Scientist: A lone cysteine sits in the site this nanobody covers on its target, a DUF4351 domain-containing protein from Nostocaceae.

The target sequence is: MKEEGREQGQIGEAINLTIRLLTRKFGDIGEEKRSLICGLLLSVVQDLSEALLDFNNVHDLQVWLNNVKS

The starting nanobody is: QVQLQESGGGLVQAGGSLRLSCAASGTISNILMMGWYRQAPGKERELVASITSGGRTNYADSVKGRFTISRDNAKNTVYLQMNSLKPEDTAVYYCAVVIRDGYDYYHVPFYWGQGTQVTVSS

Backbone model:
Amino acid sequence: MKEEGREQGQIGEAINLTIRLLTRKFGDIGEEKRSLICGLLLSVVQDLSEALLDFNNVHDLQVWLNNVKS
Amino acid sequence: QVQLQESGGGLVQAGGSLRLSCAASGTISNILMMGWYRQAPGKERELVASITSGGRTNYADSVKGRFTISRDNAKNTVYLQMNSLKPEDTAVYYCAVVIRDGYDYYHVPFYWGQGTQVTVSS
């Protein structure tokens, strides 16, 4: 992977895979949601990568993100 | 091309405080997240605290109530105020920055600092 970022590490790879999957399902999910996902703990990102299999729309993503933080 | 300048690490006694700073410079357009990770010997790098462009913060449970993340958007600088330090906080602390890839909606590149050692003695 010849990108601008030098090293992604475990968290970087997990976040990028999750964003890729969400983008494949729903198109551009928006900068705000990408920003929120980038700040999550690894275990939470891993939970999201499984939960997205059940999402039907971007609203489901927003609801999920709201509930994790509370 | 992004450069991260970390400062503020060092040796401190348990119960003490340190303030870490990380300034981002270079080709910077939109920063999605700035944060701090730490890695102790033999352990995986873990998130300590993050702050998003919209101001949303996240903390590892082990540091909540003791550490505070903040940012100065004008200087592209993130700070970590570390209070009530414990020996378990001993680690190399890495600044992390995620910058929006304006060309590609599928990727959010992470940039990492070189790390600053924090050592908390009993």

Numbering sequentially along each chain, with no antibody scheme, how do they meet?

Colleague: The structures and binding effects are all computed, so experiments might show something different. The binder's Leu32, Met33, Val98 and Val108 lie on or around target Cys38, while its Phe110 rests against target Gly12 and Ile15. All three binding loops, CDR1 to CDR3, take part, as does some framework.

Scientist: The first step mutates the binder's glycine 54 to asparagine, in CDR2. What happens?

Colleague: It is predicted to bind about as well, so the start remains the working design. Glycine has no lasting contact, while Asn54 hydrogen-bonds to target Glu32. That bond may only repay the cost of displacing water.

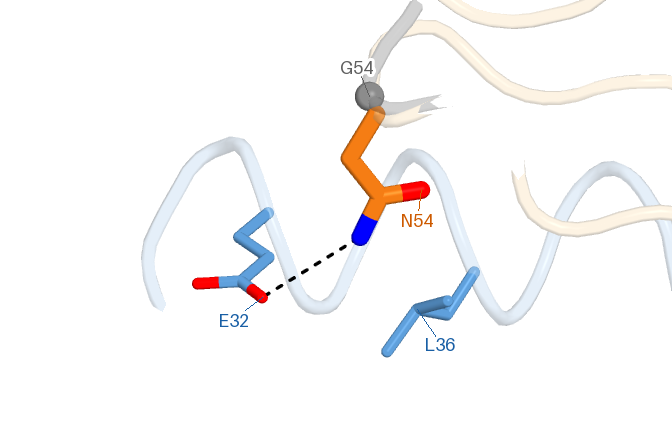
Glycine 54 to asparagine, with the old side chain gray, the new one orange, and target Glu32 and Leu36 blue. In every panel, a dashed line is a polar contact in that particular model; some don't hold up in repeat predictions, and the text doesn't count them.

Scientist: What about phenylalanine 110 to isoleucine, in CDR3?

Colleague: That is predicted to bind far worse. Besides covering target Gly12 and Ile15, Phe110 bonds through its backbone to target Gln8. The mutant cannot be placed reliably. Glycine leaves room on a helix surface, which a flat ring may fill better than a branched chain.

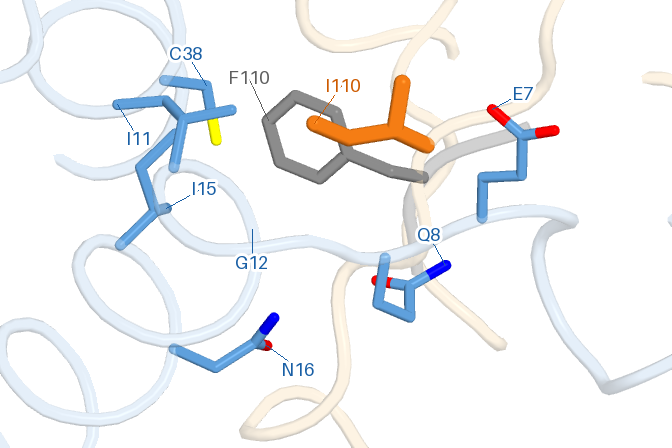
Phenylalanine 110 to isoleucine, with target Gln8, Gly12 and Ile15.

Scientist: And phenylalanine 110 to histidine?

Colleague: The modelled interface deteriorates sharply, again without a dependable arrangement. Histidine is flat but smaller and more polar, suggesting that a ring alone isn't enough for this nonpolar patch. Phe110 stays.

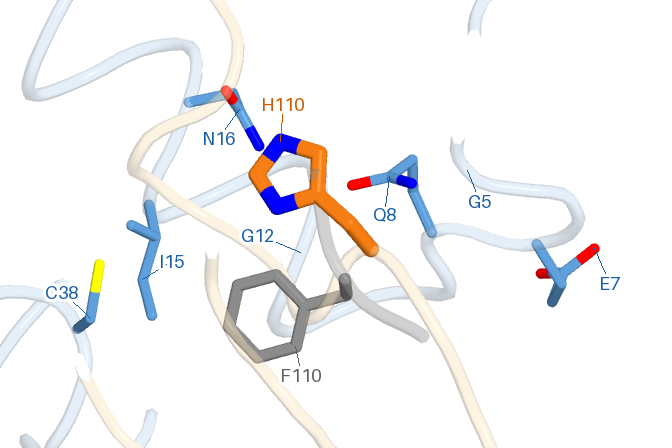
Phenylalanine 110 to histidine, overlaid on the earlier design's pose, with target Gly12 and Ile15.

Scientist: How does valine 108 to serine fare, also in CDR3?

Colleague: It is predicted to bind much more weakly. Val108 touches target Ile19 and Cys38, and its backbone bonds to target Asn16. Serine leaves the docking uncertain, plausibly because a small polar group cannot replace that hydrophobic contact.

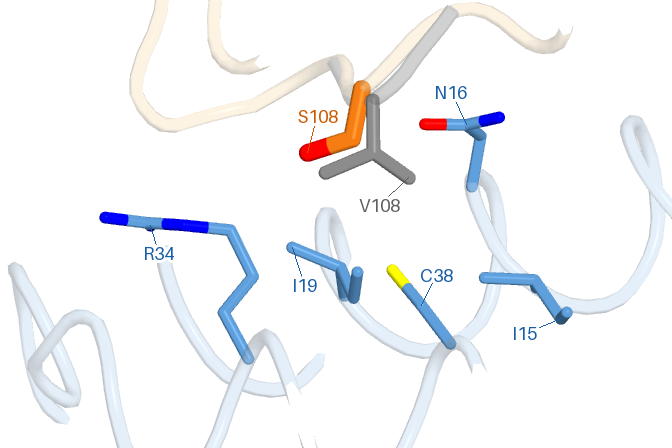
Valine 108 to serine, with target Asn16, Ile19 and Cys38.

Scientist: Suppose CDR3 takes tyrosine 105 to phenylalanine and tyrosine 111 to arginine together.

Colleague: Predicted binding is about level, and neither is kept. Both rings at 105 lie against target Asp28, and Phe105 adds a backbone hydrogen bond to target Thr23. Neither residue at 111 holds a steady contact here.

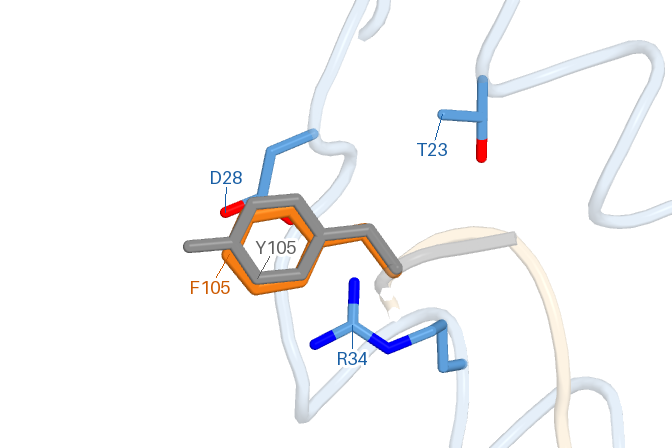
Tyrosine 105 to phenylalanine, with target Thr23, Asp28 and Arg34.

Scientist: What does valine 108 to threonine do?

Colleague: It is predicted to bind far worse, with no trustworthy placement. Threonine has nearly valine's shape but swaps a methyl for a hydroxyl, so polarity beside target Ile19 and Cys38 looks costly.

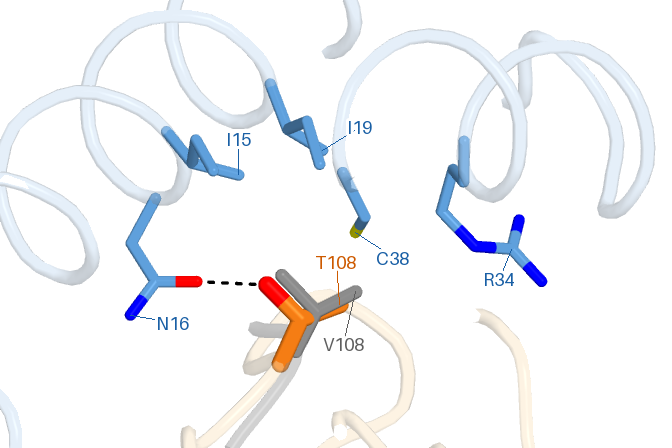
Valine 108 to threonine, with target Ile15, Ile19 and Cys38.

Scientist: And asparagine 30 to histidine, in CDR1, with valine 108 to tyrosine?

Colleague: The modelled interface deteriorates greatly, and no convincing complex emerges. Asn30 only grazes target Glu31, so tyrosine's bulk in valine's place is the likelier cause, but the pair doesn't separate them. The working design is still the start.

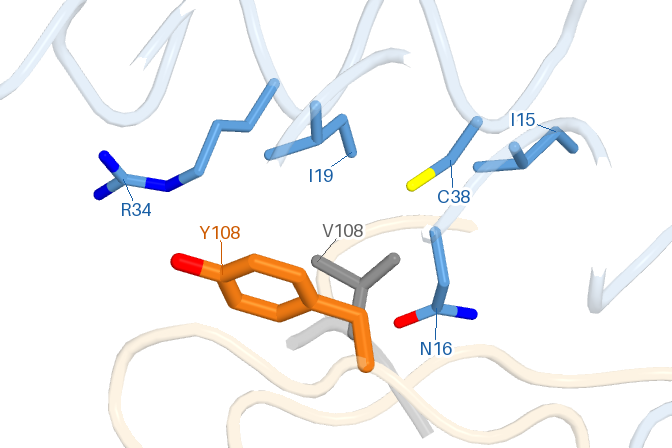
Valine 108 to tyrosine, with target Ile19, Arg34 and Cys38.

Scientist: What of methionine 33 to leucine, in CDR1?

Colleague: It is predicted to bind much more weakly and is dropped. Met33 rests on target Cys38, whereas the mutant has no clear docking. Leucine is hydrophobic too, so methionine's flexible, unbranched reach may be what fits.

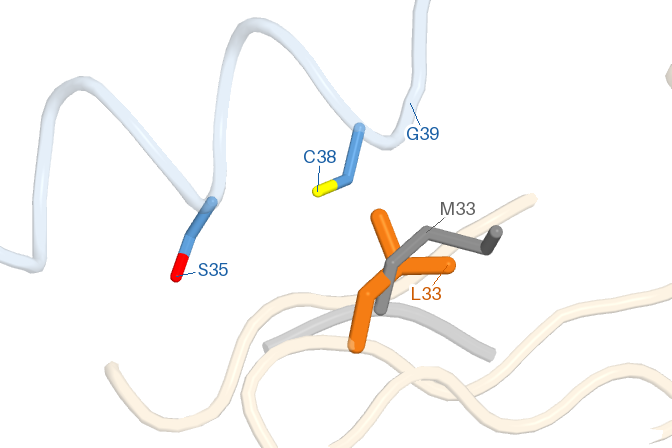
Methionine 33 to leucine, with target Ser35, Cys38 and Gly39.

Scientist: How about glycine 54 to asparagine with proline 109 to glutamate, in CDR3?

Colleague: The pair is predicted to bind far better and becomes the working design. Pro109 merely brushes target Gln8, but Glu109 forms a salt bridge with target Arg6. Asn54 again bonds to target Glu32. Elsewhere, Leu32 gains contact with target Cys38, and Val108 loses target Ile19. Since Asn54 alone changes little, Glu109 probably drives the gain, though they may cooperate.

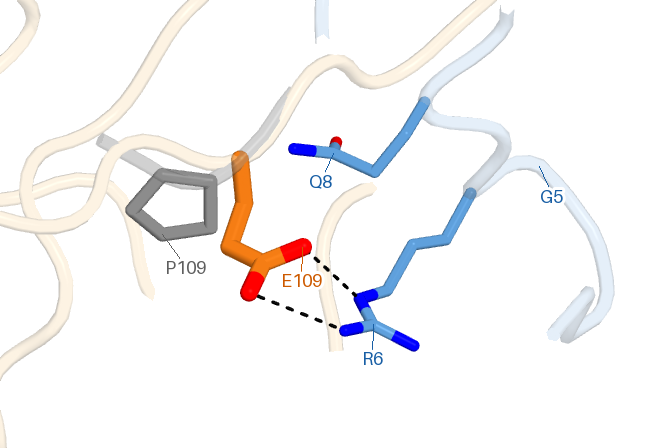
Proline 109 to glutamate, with target Gly5, Arg6 and Gln8.

Scientist: In the same loop, what follows from histidine 107 to arginine?

Colleague: The modelled interface improves, and Arg107 is carried forward. It stays against target Asn16 but loses histidine's hydrogen bond there and approaches the like-charged target Arg20. The binder's Tyr105 gains a hydrogen bond to target Arg34, while CDR2 loses contacts with the target's tail. These mixed changes don't clearly explain the gain.

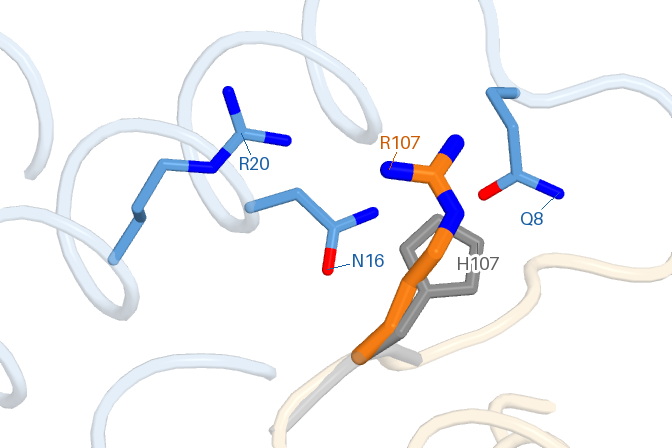
Histidine 107 to arginine, with target Gln8, Asn16 and Arg20.

Scientist: And leucine 32 to isoleucine, in CDR1?

Colleague: That is predicted to bind far worse. Leu32 fits against target Glu31, Ser35 and Cys38, with a backbone hydrogen bond to Ser35. The mutant's placement is unreliable, perhaps because branching next to the backbone spoils that fit.

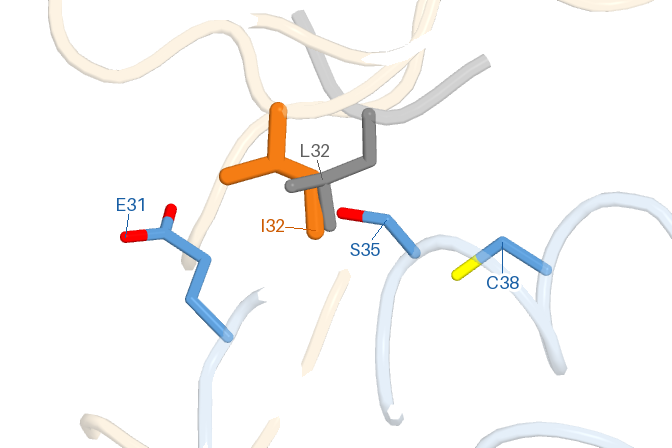
Leucine 32 to isoleucine, with target Glu31, Ser35 and Cys38.

Scientist: What happens with methionine 33 to glutamate?

Colleague: The modelled interface deteriorates severely, leaving no credible arrangement. Replacing methionine against target Cys38 would probably bury a charge without a partner. Met33 stays.

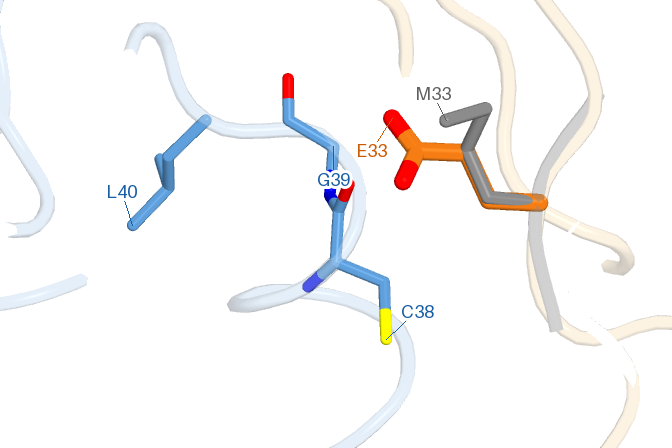
Methionine 33 to glutamate, overlaid on the earlier design's pose, with target Cys38, Gly39 and Leu40.

Scientist: How does leucine 32 to glutamine compare with the working design?

Colleague: It is predicted to bind more weakly, so Leu32 remains. Gln32 keeps the backbone bond to target Ser35 and the contact with Cys38, and hydrogen-bonds to target Glu31. That seems a poor trade for leucine's nonpolar packing. The binder's Arg100 also comes near target Arg34, which may add repulsion.

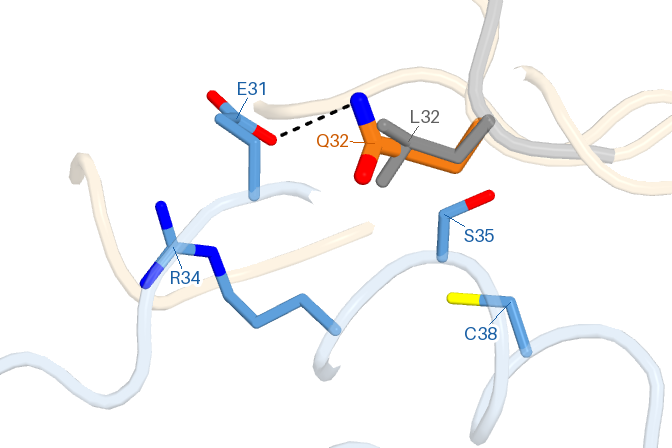
Leucine 32 to glutamine, with target Glu31, Arg34, Ser35 and Cys38.

Scientist: Take tyrosine 106 to histidine with glutamate 109 to lysine, both in CDR3.

Colleague: Together they are predicted to bind much worse, and neither is kept. His106 touches target Thr23 and Asp28 as tyrosine does, but Lys109 loses the salt bridge to target Arg6 and only skims Gln8. The charge reversal is the likelier cause, though this step alone cannot establish that.

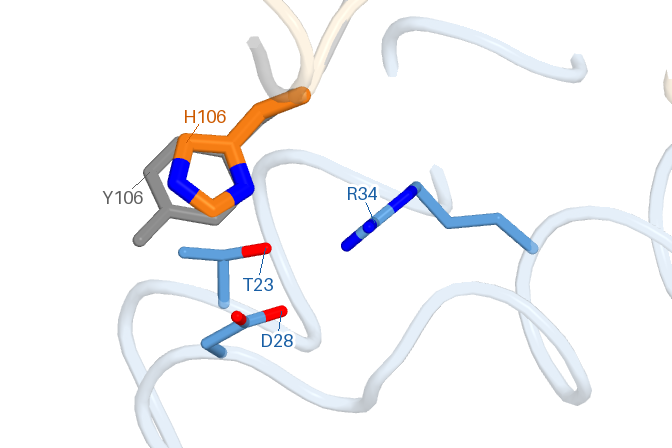
Tyrosine 106 to histidine, with target Thr23, Asp28 and Arg34.

Scientist: What about threonine 52 to valine, in CDR2?

Colleague: It is predicted to bind more tightly and joins the working design. Threonine contacts target Ser35, while valine reaches target Leu36 as well. A methyl in place of the hydroxyl probably suits that hydrophobic neighbor.

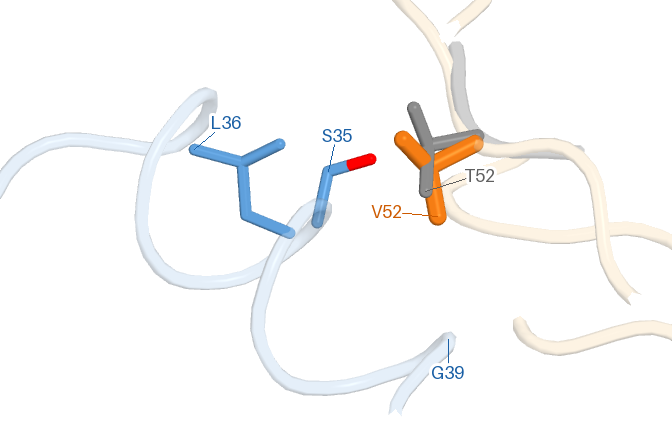
Threonine 52 to valine, with target Ser35, Leu36 and Gly39.

Scientist: And tyrosine 106 to histidine by itself?

Colleague: Predicted binding hardly changes, so Tyr106 stays. Histidine keeps the contacts with target Thr23 and Asp28 and bonds to target Arg34, while Tyr105 trades its side-chain hold on that arginine for a backbone bond. This points further toward Lys109 as the problem in the earlier pair.

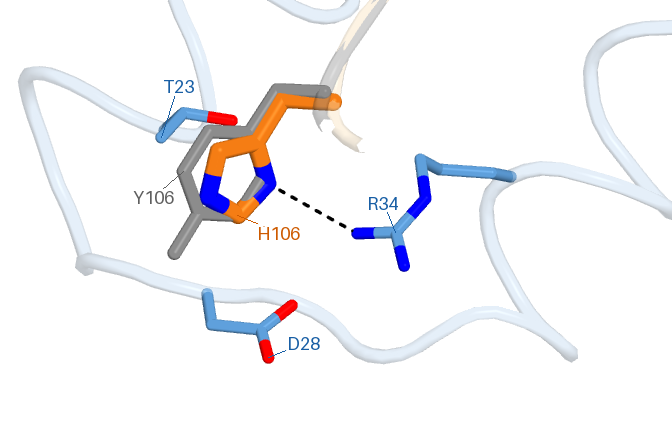
Tyrosine 106 to histidine, beside target Thr23, Asp28 and Arg34.

Scientist: What does tyrosine 105 to asparagine do?

Colleague: It is predicted to bind about equally well and isn't adopted. Tyr105 lies along target Arg34 and hydrogen-bonds to it, whereas Asn105 scarcely reaches it. That contact apparently contributes little.

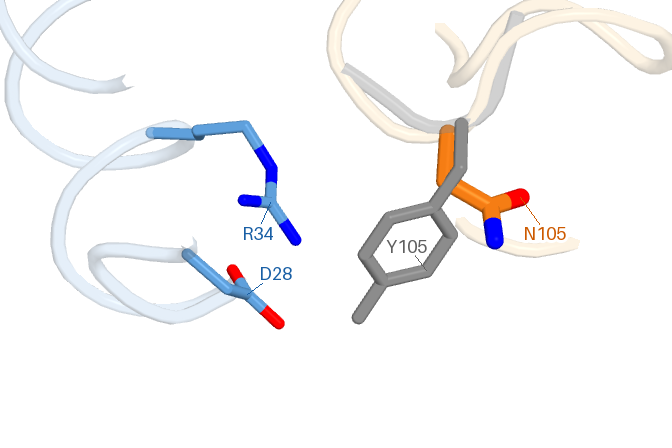
Tyrosine 105 to asparagine, with target Asp28 and Arg34.

Scientist: How about valine 108 to tyrosine with tyrosine 111 to aspartate?

Colleague: The modelled interface deteriorates greatly. Tyr108 keeps the backbone bond to target Asn16 and reaches target Ile19 and Arg34, but leaves Cys38. Tyr111 by now rests on target Arg6, a contact aspartate loses, and Phe110 loses its backbone bond to target Gln8. The larger residue at 108 may displace the loop, but either mutation could contribute.

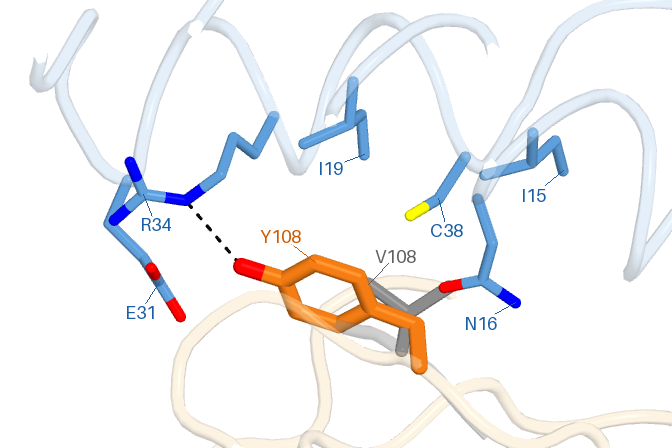
Valine 108 to tyrosine, with target Asn16, Ile19, Arg34 and Cys38.

Scientist: And leucine 32 to glutamate with phenylalanine 110 to tyrosine?

Colleague: They are predicted to bind far more weakly, without a reliable complex. Glutamate would put a negative charge where leucine meets target Glu31. Tyrosine would add a hydroxyl where Phe110 now nestles among target Gln8, Ile11, Gly12 and Ile15. Either could be responsible, and neither is kept.

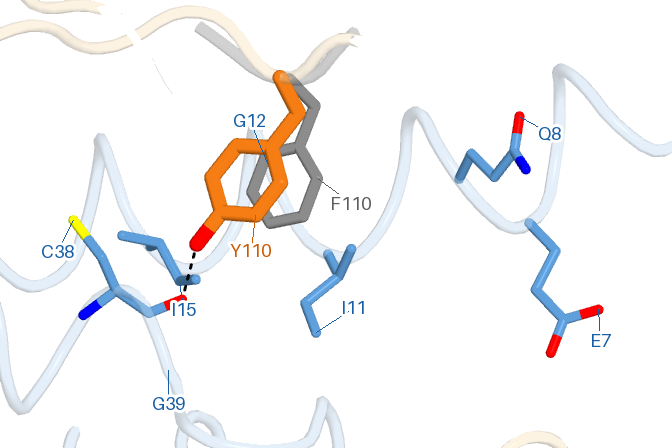
Phenylalanine 110 to tyrosine, with target Gln8, Ile11, Gly12 and Ile15.

Scientist: Which design comes out best overall?

Colleague: The one combining threonine 52 to valine, glycine 54 to asparagine, histidine 107 to arginine and proline 109 to glutamate. It is predicted to bind far better than the start. In this complex Arg107 forms a salt bridge with target Glu13, a possible reason for its benefit.

Its sequence is: QVQLQESGGGLVQAGGSLRLSCAASGTISNILMMGWYRQAPGKERELVASIVSNGRTNYADSVKGRFTISRDNAKNTVYLQMNSLKPEDTAVYYCAVVIRDGYDYYRVEFYWGQGTQVTVSS

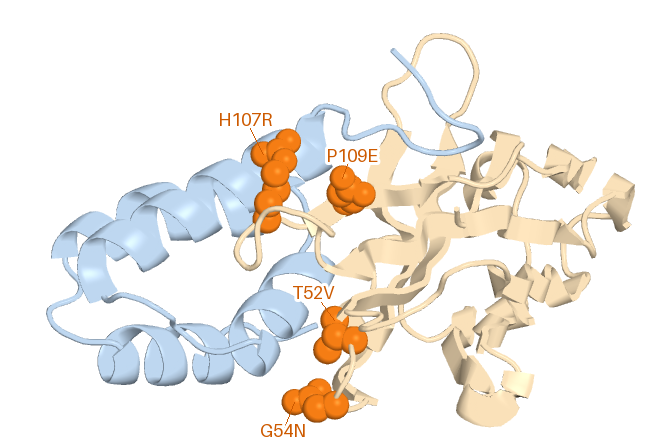
The whole final complex, with the target pale blue, the binder pale orange and side chains that differ from the start as orange spheres.

Scientist: So what does this target want from a binder?

Colleague: The predictions favor closely fitted hydrophobic side chains: Leu32, Met33 and Val108 around target Cys38, and Phe110 over target Gly12 and Ile15. Around that core, they favor an acidic residue at binder position 109 facing target Arg6, a small nonpolar one at 52 beside target Leu36, and arginine at 107. Binder positions 54, 105 and 106 tolerate the replacements tried, and extra hydrogen bonds there bring little by themselves.

The predictions argue against polar or charged groups in the core, and probably against bulk at 108 or a positive charge at 109. Even swapping one hydrophobic residue for another at 32, 33 or 110 is predicted to weaken binding greatly, so shape appears to matter alongside hydrophobicity.